Designing a minibinder against a DUF386 protein

The target is a DUF386 domain-containing protein from Lentisphaerota: MIYDNWENLIKYSALMPDAIAVIEKFMAAVTAETPSGSYPLIGNEVKASVFDSKTNPLEKGVFEIHRQYMDLQTMLIGEEINYCRVTSNGLKPTMEFDVEKDYQLFGVDLSGAAKLLLKRNCFVIYFPEEAHLTSSTVNGESQTIKKIVFKIRYQN

The starting binder is: MEELIRLLRELVEGRPKLYAEVQENPFKFAEKAKEIRRAYKKAPPEGKIETLERFIRKAEEIDTVELDDPQEGRNFRGAILVLLEELLREAQ

A model of the two together, with the target as the first chain:
């Protein structure tokens, strides 16, 4: 996983140069008024999802992984807590991996999890197999947020 | 009021269809929201608070695992809740 400020995004261009370029372009164009929805950026390779949403209490959270896509996540408005682990090892799966939808869900266990504050000035990248629990409350109270999730097809 | 209730049912109870439309066209949610706001303004003030509180409770019960991606499903439920809470604040 990569957790960094937006001004440092250029440091990661060698990993995914086409994806980073379109993400920068999209971020320069978005505003608080950008409609919630899905925005294809490069065919099936890069997509942005913009949502007006709410943070959730931790007890309603789930850990999830992907295998075909990476996430790049950030906020337009507000803040959230993400919990993340290097792998799903030690988590209890609540379902079989869904190949069609590219996910598997797990019960909440924060042992060995990193806690990240996600807000407008930073981003997080989750690679395939990295377990993440997102959109958790910062102060225990559900808050209105606007967030962006980029799905980036993982290339070996 | 009937029109408002009909549109709120489509939003909250018809969510698999609207979710699929939003995946194909990012402006579909905004279009639906505009329809709901227009119906909201035309509806009599009596019953608005009770109606919105009822649909907020229904929206909170949406099972996001039924949608394609759990995070996008949670975000879609969140977008519904944000709209309904905005209208509730206006009715108060």
């Amino acid at each position: 996983m990569i957790y960094d400020n937006w001004e440092n995004l250029i440091k990661y261009s060698a990993l995914m140069p086409d994806a980073i370029a379109v993400i920068e372009k999209f971020m320069a164009a978005v505003t608080a008024e950008t409609p919630s929805g899905s925005y294809p950026l490069i065919g099936n390779e890069v997509k942005a999802s913009v949502f007006d949403s709410k943070t959730n209490p931790l007890e309603k959270g789930v850990f999830e992984i992907h295998r075909q896509y990476m996430d790049l996540q950030t906020m337009l408005i507000g803040e959230e807590i993400n919990y993340c682990r290097v792998t799903s090892n030690g988590l209890k799966p609540t379902m079989e991996f869904d190949v069609e939808k590219d996910y598997q869900l797990f019960g909440v266990d924060l042992s060995g999890a990193a806690k990240l504050l996600l807000k407008r000035n930073c981003f997080v990248i989750y690679f395939p197999e990295e377990a993440h629990l997102t959109s958790s409350t910062v102060n225990g109270e559900s808050q209105t947020i606007k967030k962006i999730v980029f799905k980036i097809r993982y290339q070996n | 009021m009937e029109e408002l209730i009909r549109l709120l049912r489509e939003l909250v109870e018809g969510r698999p269809k609207l979710y699929a439309e939003v995946q194909e066209n990012p402006f579909k949610f905004a279009e639906k929201a505009k329809e709901i706001r227009r119906a909201y303004k035309k509806a009599p003030p009596e019953g608005k608070i009770e109606t919105l509180e009822r649909f907020i409770r229904k929206a909170e019960e949406i099972d996001t695992v039924e949608l394609d991606d759990p995070q996008e499903g949670r975000n879609f439920r969140g977008a519904i809740l944000v709209l309904l809470e905005e209208l509730l604040r206006e009715a108060q």

All structures and binding outcomes here are computed predictions, with no experiment behind them.

1. Binder Glu85 forms a salt bridge with target Lys54. With glutamine in place of Glu85, is predicted binding up, down or flat? Down. No reliable bound arrangement emerges, perhaps because a neutral amide cannot preserve the charge pairing. The starting design remains the running best.

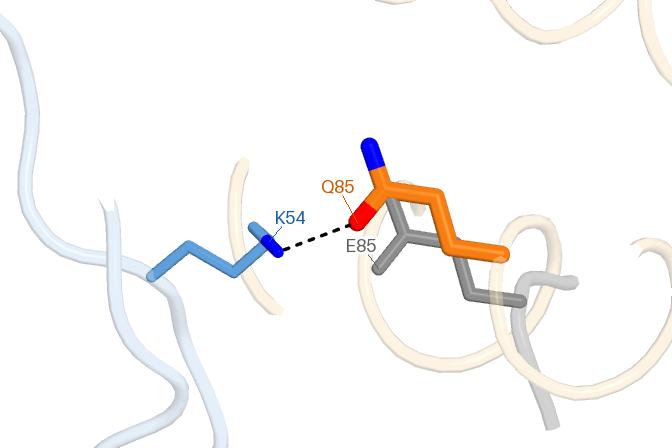
Glutamine (orange) in place of binder Glu85 (gray), with target Lys54 (blue). In every panel, a dashed line is a polar contact in that particular model; the text goes by what most predictions agree on, which may be fewer bonds.

2. Binder Asp68 grazes target Lys101 and Tyr103, and binder Arg77 grazes target Asn56. Are tyrosine in place of Asp68 and aspartate in place of Arg77 a predicted improvement? No, a large step backward. The binder's placement becomes uncertain, which such light contacts do not explain.

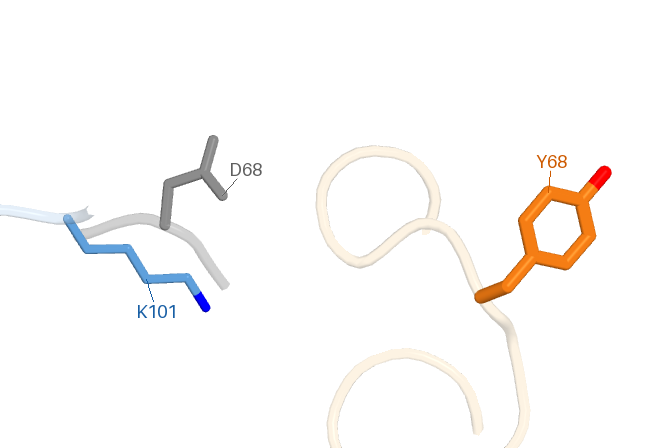
Tyrosine in place of Asp68, overlaid on the earlier pose, with target Lys101.

3. Binder Phe27 rests on target Pro35, and binder Gln71 hydrogen-bonds to target Gln73 and Thr134. With tyrosine in place of each, is the binder likely to gain or lose affinity? Likely to lose it. No dependable complex is modelled. A bulky ring may suit the glutamine's polar site poorly, but either replacement could be responsible.

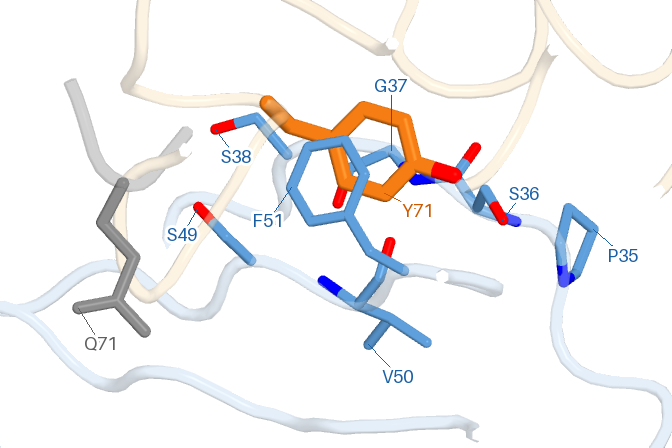
Tyrosine in place of Gln71, overlaid on the earlier pose, with target Pro35, Ser38 and Phe51.

4. Binder Val22 lies against target Gly37, while binder Glu24 has no steady contact. With asparagine in place of Val22 and lysine in place of Glu24, does the binder retain less predicted affinity? No, it holds far more, and becomes the running best. Asn22 hydrogen-bonds to the backbone of target Ser38, plausibly anchoring the first helix. Binder Val65 also picks up target Lys101 and Tyr103, and binder Asp69 meets target His66.

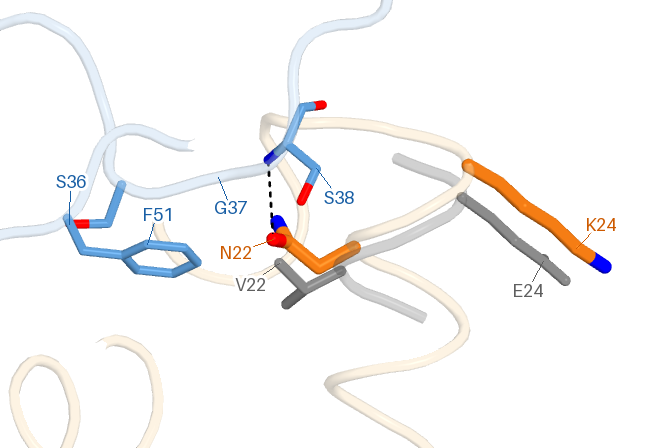
Asparagine in place of Val22 and lysine in place of Glu24, with target Gly37 and Ser38.

5. Binder Val65 touches target Lys101 and Tyr103. Binder Asp69 forms a salt bridge with target Lys151, beside the target's Glu64, His66 and Tyr103. Do leucine in place of Val65 and threonine in place of Asp69 weaken the modelled interaction? Yes, greatly. Leucine moves to target Leu105, and threonine keeps only Tyr103. Losing the salt bridge and the backbone hydrogen bond to Lys101 may both matter.

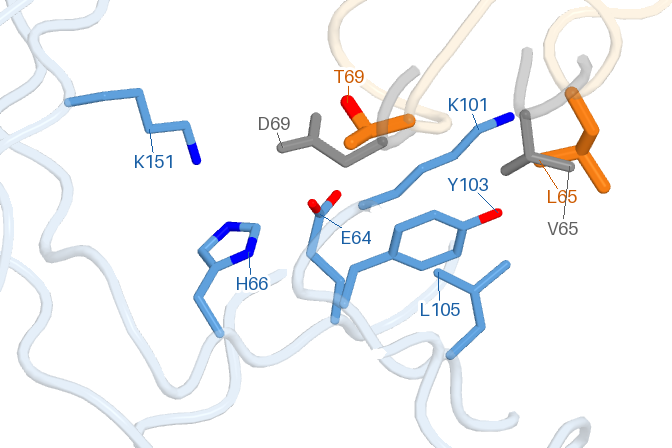
Leucine in place of Val65 and threonine in place of Asp69, with target Tyr103, Leu105 and Lys151.

6. Binder Asn75 sits against target Phe51. With leucine in place of Asn75, is predicted binding up, down or flat? Sharply down. The binder finds no convincing position. Leucine ordinarily suits an aromatic neighbour, so this contact offers no explanation.

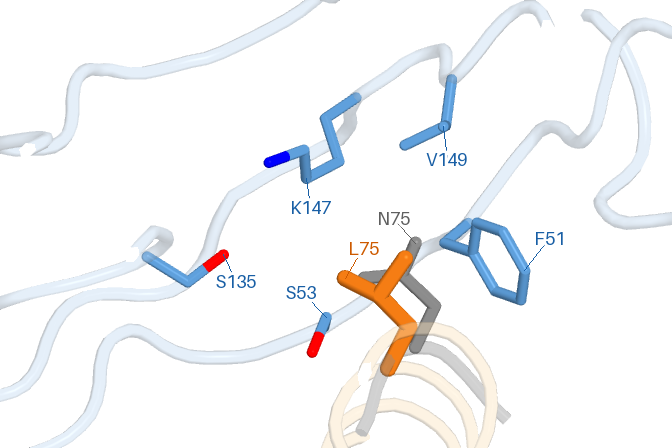
Leucine in place of Asn75, with target Phe51, Lys147 and Val149.

7. Binder Gln23 hydrogen-bonds to target Ser38 and Lys47, and binder Pro70 nestles against target Glu64, Tyr103 and Leu105. Are glutamate in place of Gln23 and leucine in place of Pro70 a predicted improvement? No, a long step backward. The binder shifts: Glu23 pairs with target Lys101, while Leu70 keeps Tyr103 and Leu105 and makes a backbone hydrogen bond to target Lys151. Binder Pro26 and Val65 lose their former partners, suggesting that the shift costs more than it gains.

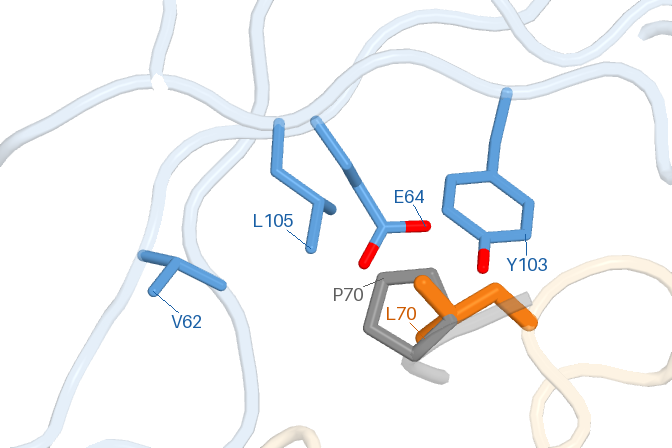
Leucine in place of Pro70, with target Val62, Glu64, Tyr103 and Leu105.

8. Binder Asp69 pairs with target Lys151 but lies near the like-charged target Glu64. With only threonine in place of Asp69, is affinity likely to rise or fall? Likely to fall steeply. Threonine touches target Lys101 and Tyr103, the salt bridge disappears, and binder Gln23 and Gln71 lose hydrogen bonds. The aspartate's attraction to Lys151 appears to outweigh any repulsion from Glu64.

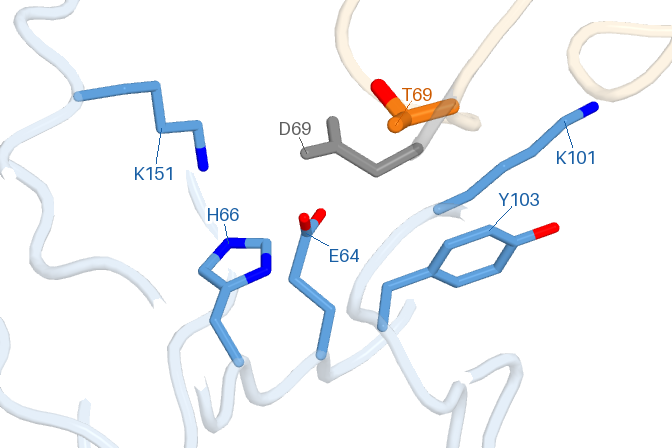
Threonine in place of Asp69, with target Glu64, Tyr103 and Lys151.

9. Binder Gln71 hydrogen-bonds to target Thr134 and touches target Val149, while binder Val82 lies against target Asp52, Ser53 and Thr144. With isoleucine in place of Gln71 and asparagine in place of Val82, does the binder retain less predicted affinity? Yes, far less. No trustworthy pose remains. Isoleucine's side chain cannot hydrogen-bond, and asparagine is more polar than valine; either could hurt.

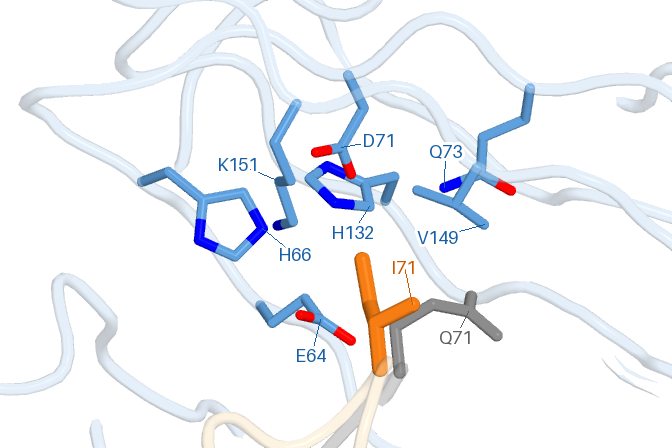
Isoleucine in place of binder Gln71, with target Asp71, Gln73 and Val149.

10. Binder Pro26 rests on target Tyr39, and binder Leu81 brushes target Lys54. Do glutamate in place of Pro26 and phenylalanine in place of Leu81 weaken the modelled interaction? Yes, severely. The binder cannot be placed reliably. Proline may both shape its loop and fit the tyrosine ring, though this round does not separate the replacements.

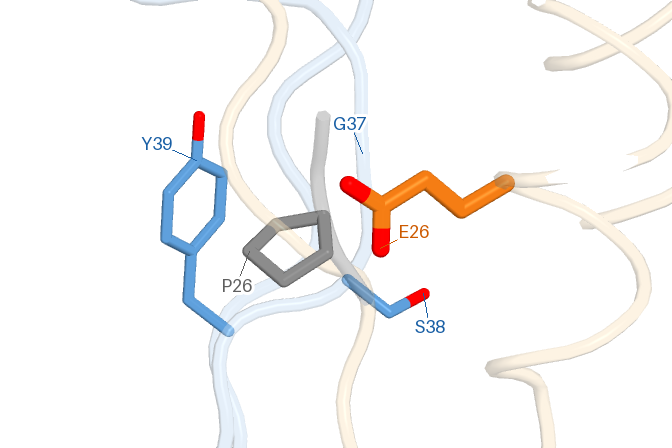
Glutamate in place of Pro26, overlaid on the earlier pose, with target Tyr39.

11. Binder Ala30 touches target Pro35, and binder Glu72 hydrogen-bonds to target Ser49. With isoleucine in place of Ala30 and methionine in place of Glu72, is predicted binding up, down or flat? Far down. The bound arrangement is uncertain, possibly through crowding at Pro35, loss of the hydrogen bond, or both.

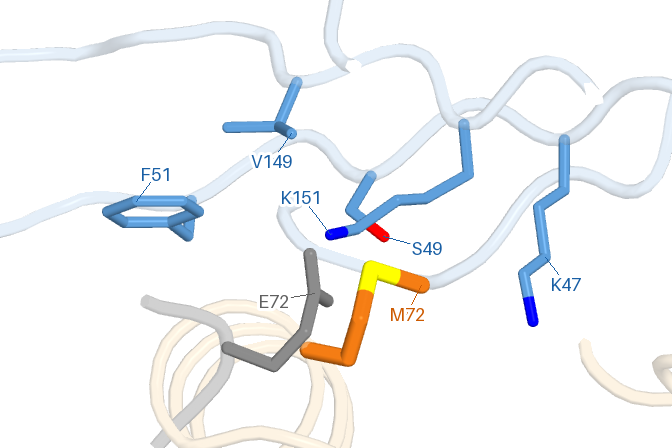
Methionine in place of Glu72, with target Lys47, Ser49 and Phe51.

12. Binder Asn75 still leans on target Phe51. Is aspartate in place of Asn75 a predicted improvement? Yes, and it is carried forward. Aspartate keeps the same contact. Nearby, binder Glu72 gains a salt bridge to target Lys47 and contacts with target Ser38 and Phe51, while binder Val65 and Asp69 lose contacts. The benefit may therefore be indirect.

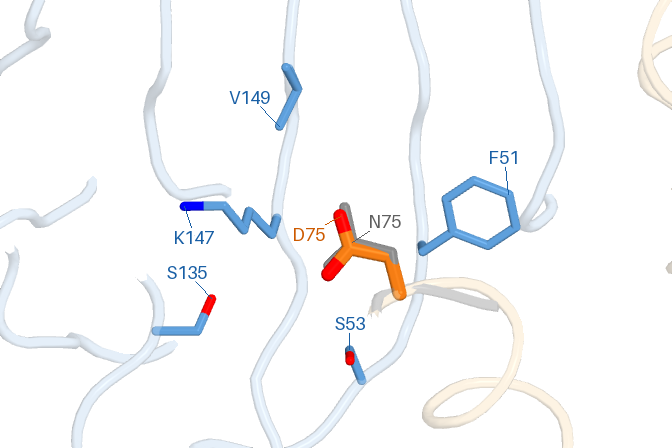
Aspartate in place of Asn75, with target Phe51 and Lys147.

13. Binder Thr64 has no steady contact, and binder Asp75 touches target Phe51. With valine in place of Thr64 and leucine in place of Asp75, is the binder likely to gain or lose affinity? Likely to gain it, and both replacements join the running best. Leu75 fits against target Phe51, Lys147 and Val149, with a backbone hydrogen bond to target Ser53, and binder Val65 regains its partners. The broader nonpolar packing probably helps. Yet only Val64 distinguishes this design from that of round 6, so leucine seems to depend on it, for reasons the contacts do not reveal.

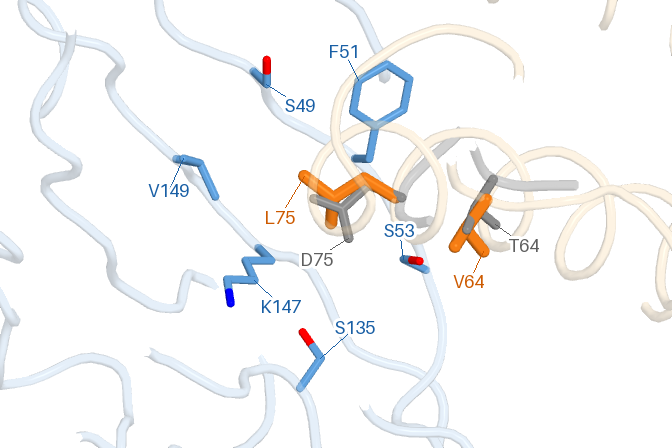
Valine in place of Thr64 and leucine in place of Asp75, with target Phe51, Lys147 and Val149.

14. Binder Val65 presses on target Tyr103 and makes a backbone hydrogen bond to target Lys101. With lysine in place of Val65, does the binder retain less predicted affinity? Yes, much less. No credible complex emerges. A long, charged side chain may fit poorly where compact valine sits, especially near another lysine.

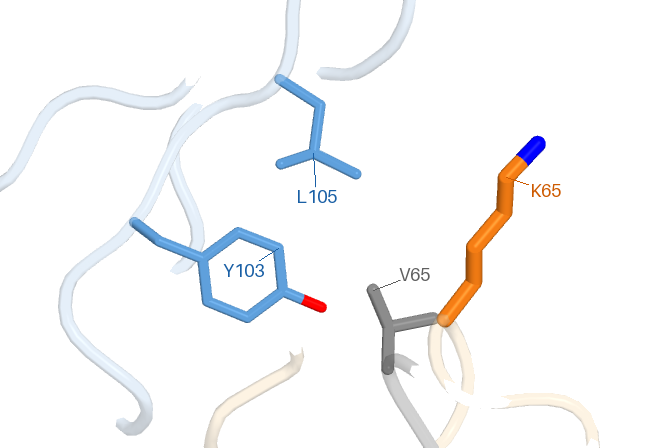
Lysine in place of Val65, overlaid on the earlier pose, with target Tyr103 and Leu105.

15. Binder Asn22 touches target Gly37 and hydrogen-bonds to the backbone of target Ser38, while binder Lys48 has no lasting contact. Do valine in place of Asn22 and alanine in place of Lys48 weaken the modelled interaction? Yes, they weaken it. Valine keeps Gly37 but gives up the hydrogen bond, a likely cause. Contacts also change around binder Val65 and Asp69.

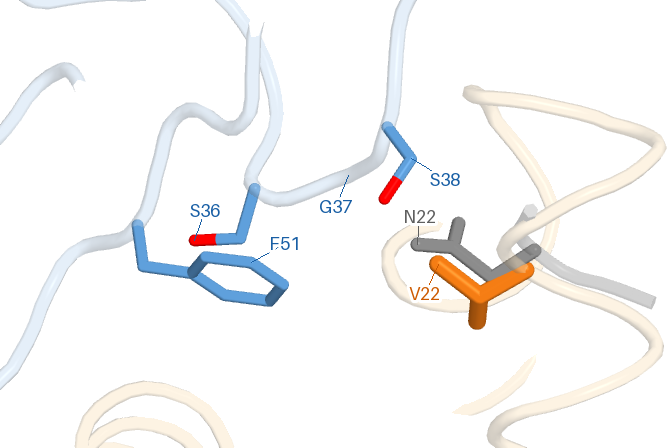
Valine in place of Asn22, with target Gly37 and Ser38.

16. Binder Ala30 sits against target Pro35. With serine in place of Ala30, is predicted binding up, down or flat? Steeply down. Serine only skims Pro35, and binder Asn22 loses its hold on target Gly37 and Ser38. The hydroxyl probably disturbs a close nonpolar fit that supports neighbouring contacts.

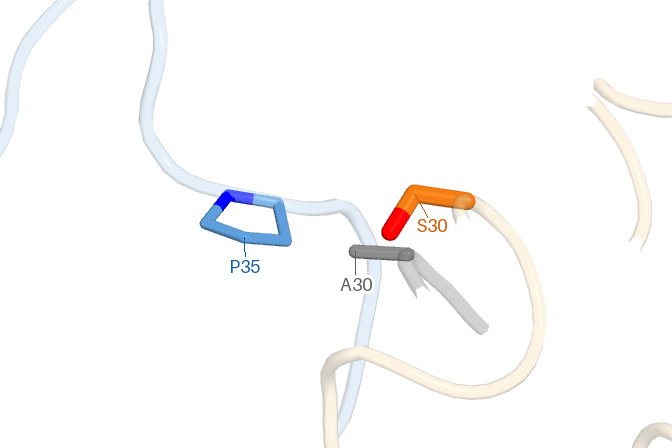
Serine in place of Ala30, with target Pro35.

17. Binder Asn22 engages target Gly37 and Ser38. Is valine in place of Asn22, on its own, a predicted improvement? No, a major step backward. The binder has no well-defined placement. This isolates asparagine's contribution and supports a role for its hydrogen bond, though the contacts do not explain why the loss in round 15 is milder.

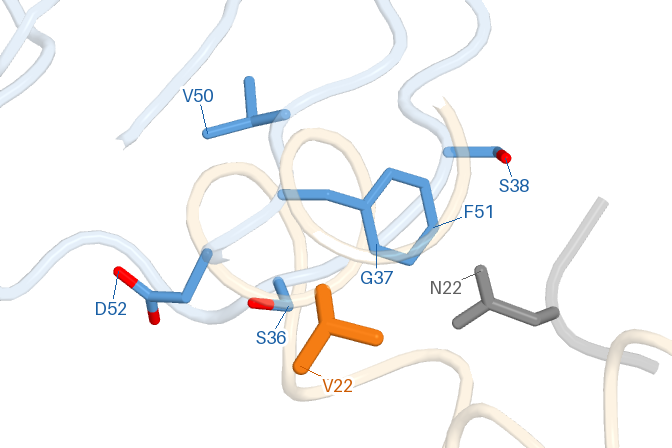
Valine in place of Asn22, overlaid on the earlier pose, with target Gly37 and Ser38.

18. Binder Glu61 has no steady contact, while binder Val65 holds target Lys101 and Tyr103. With glycine in place of Glu61 and lysine in place of Val65, is the binder likely to gain or lose affinity? Likely to lose a great deal. Its position is again unresolved. Lysine alone does similar harm in round 14, so glycine's share is unknown.

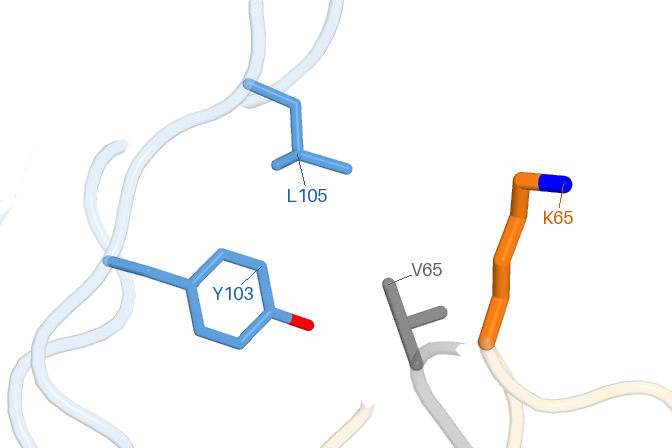
Lysine in place of Val65, overlaid on the earlier pose, with target Tyr103 and Leu105.

The best design overall comes from round 13 and is predicted to bind far better than the start. It carries Asn22, Lys24, Val64 and Leu75: MEELIRLLRELVEGRPKLYAENQKNPFKFAEKAKEIRRAYKKAPPEGKIETLERFIRKAEEIDVVELDDPQEGRLFRGAILVLLEELLREAQ

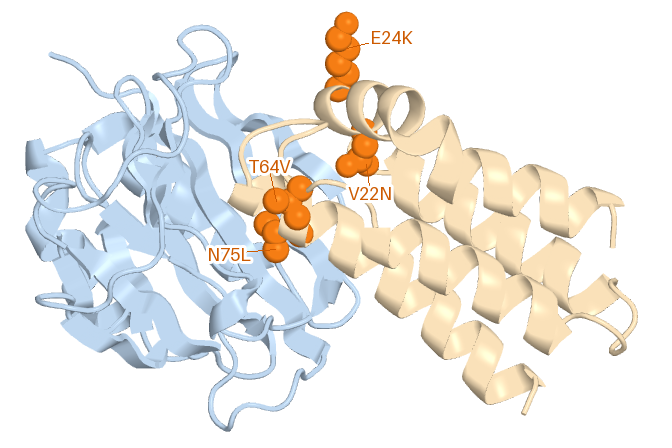
The final complex, with the target pale blue, the binder pale orange and the changed side chains as orange spheres.

Along the target's stretch from Pro35 to Tyr39, the predictions favor a binder with hydrogen-bonding asparagine at 22 and small, nonpolar alanine at 30. In the binder's loop before the last helix, they favor compact valine at 65 against target Tyr103 and an acidic side chain at 69 for target Lys151. On that helix, they favor leucine at 75 against target Phe51 and Val149, provided binder Val64 accompanies it, and glutamate at 85 for target Lys54.

The best design also keeps polar Gln23, Gln71 and Glu72 for hydrogen bonds, and Pro26, Phe27, Pro70 and Val82 for packing, although these are tested only in paired replacements. The predictions argue against neutralizing binder positions 69 or 85, and against valine at 22, serine at 30 or lysine at 65.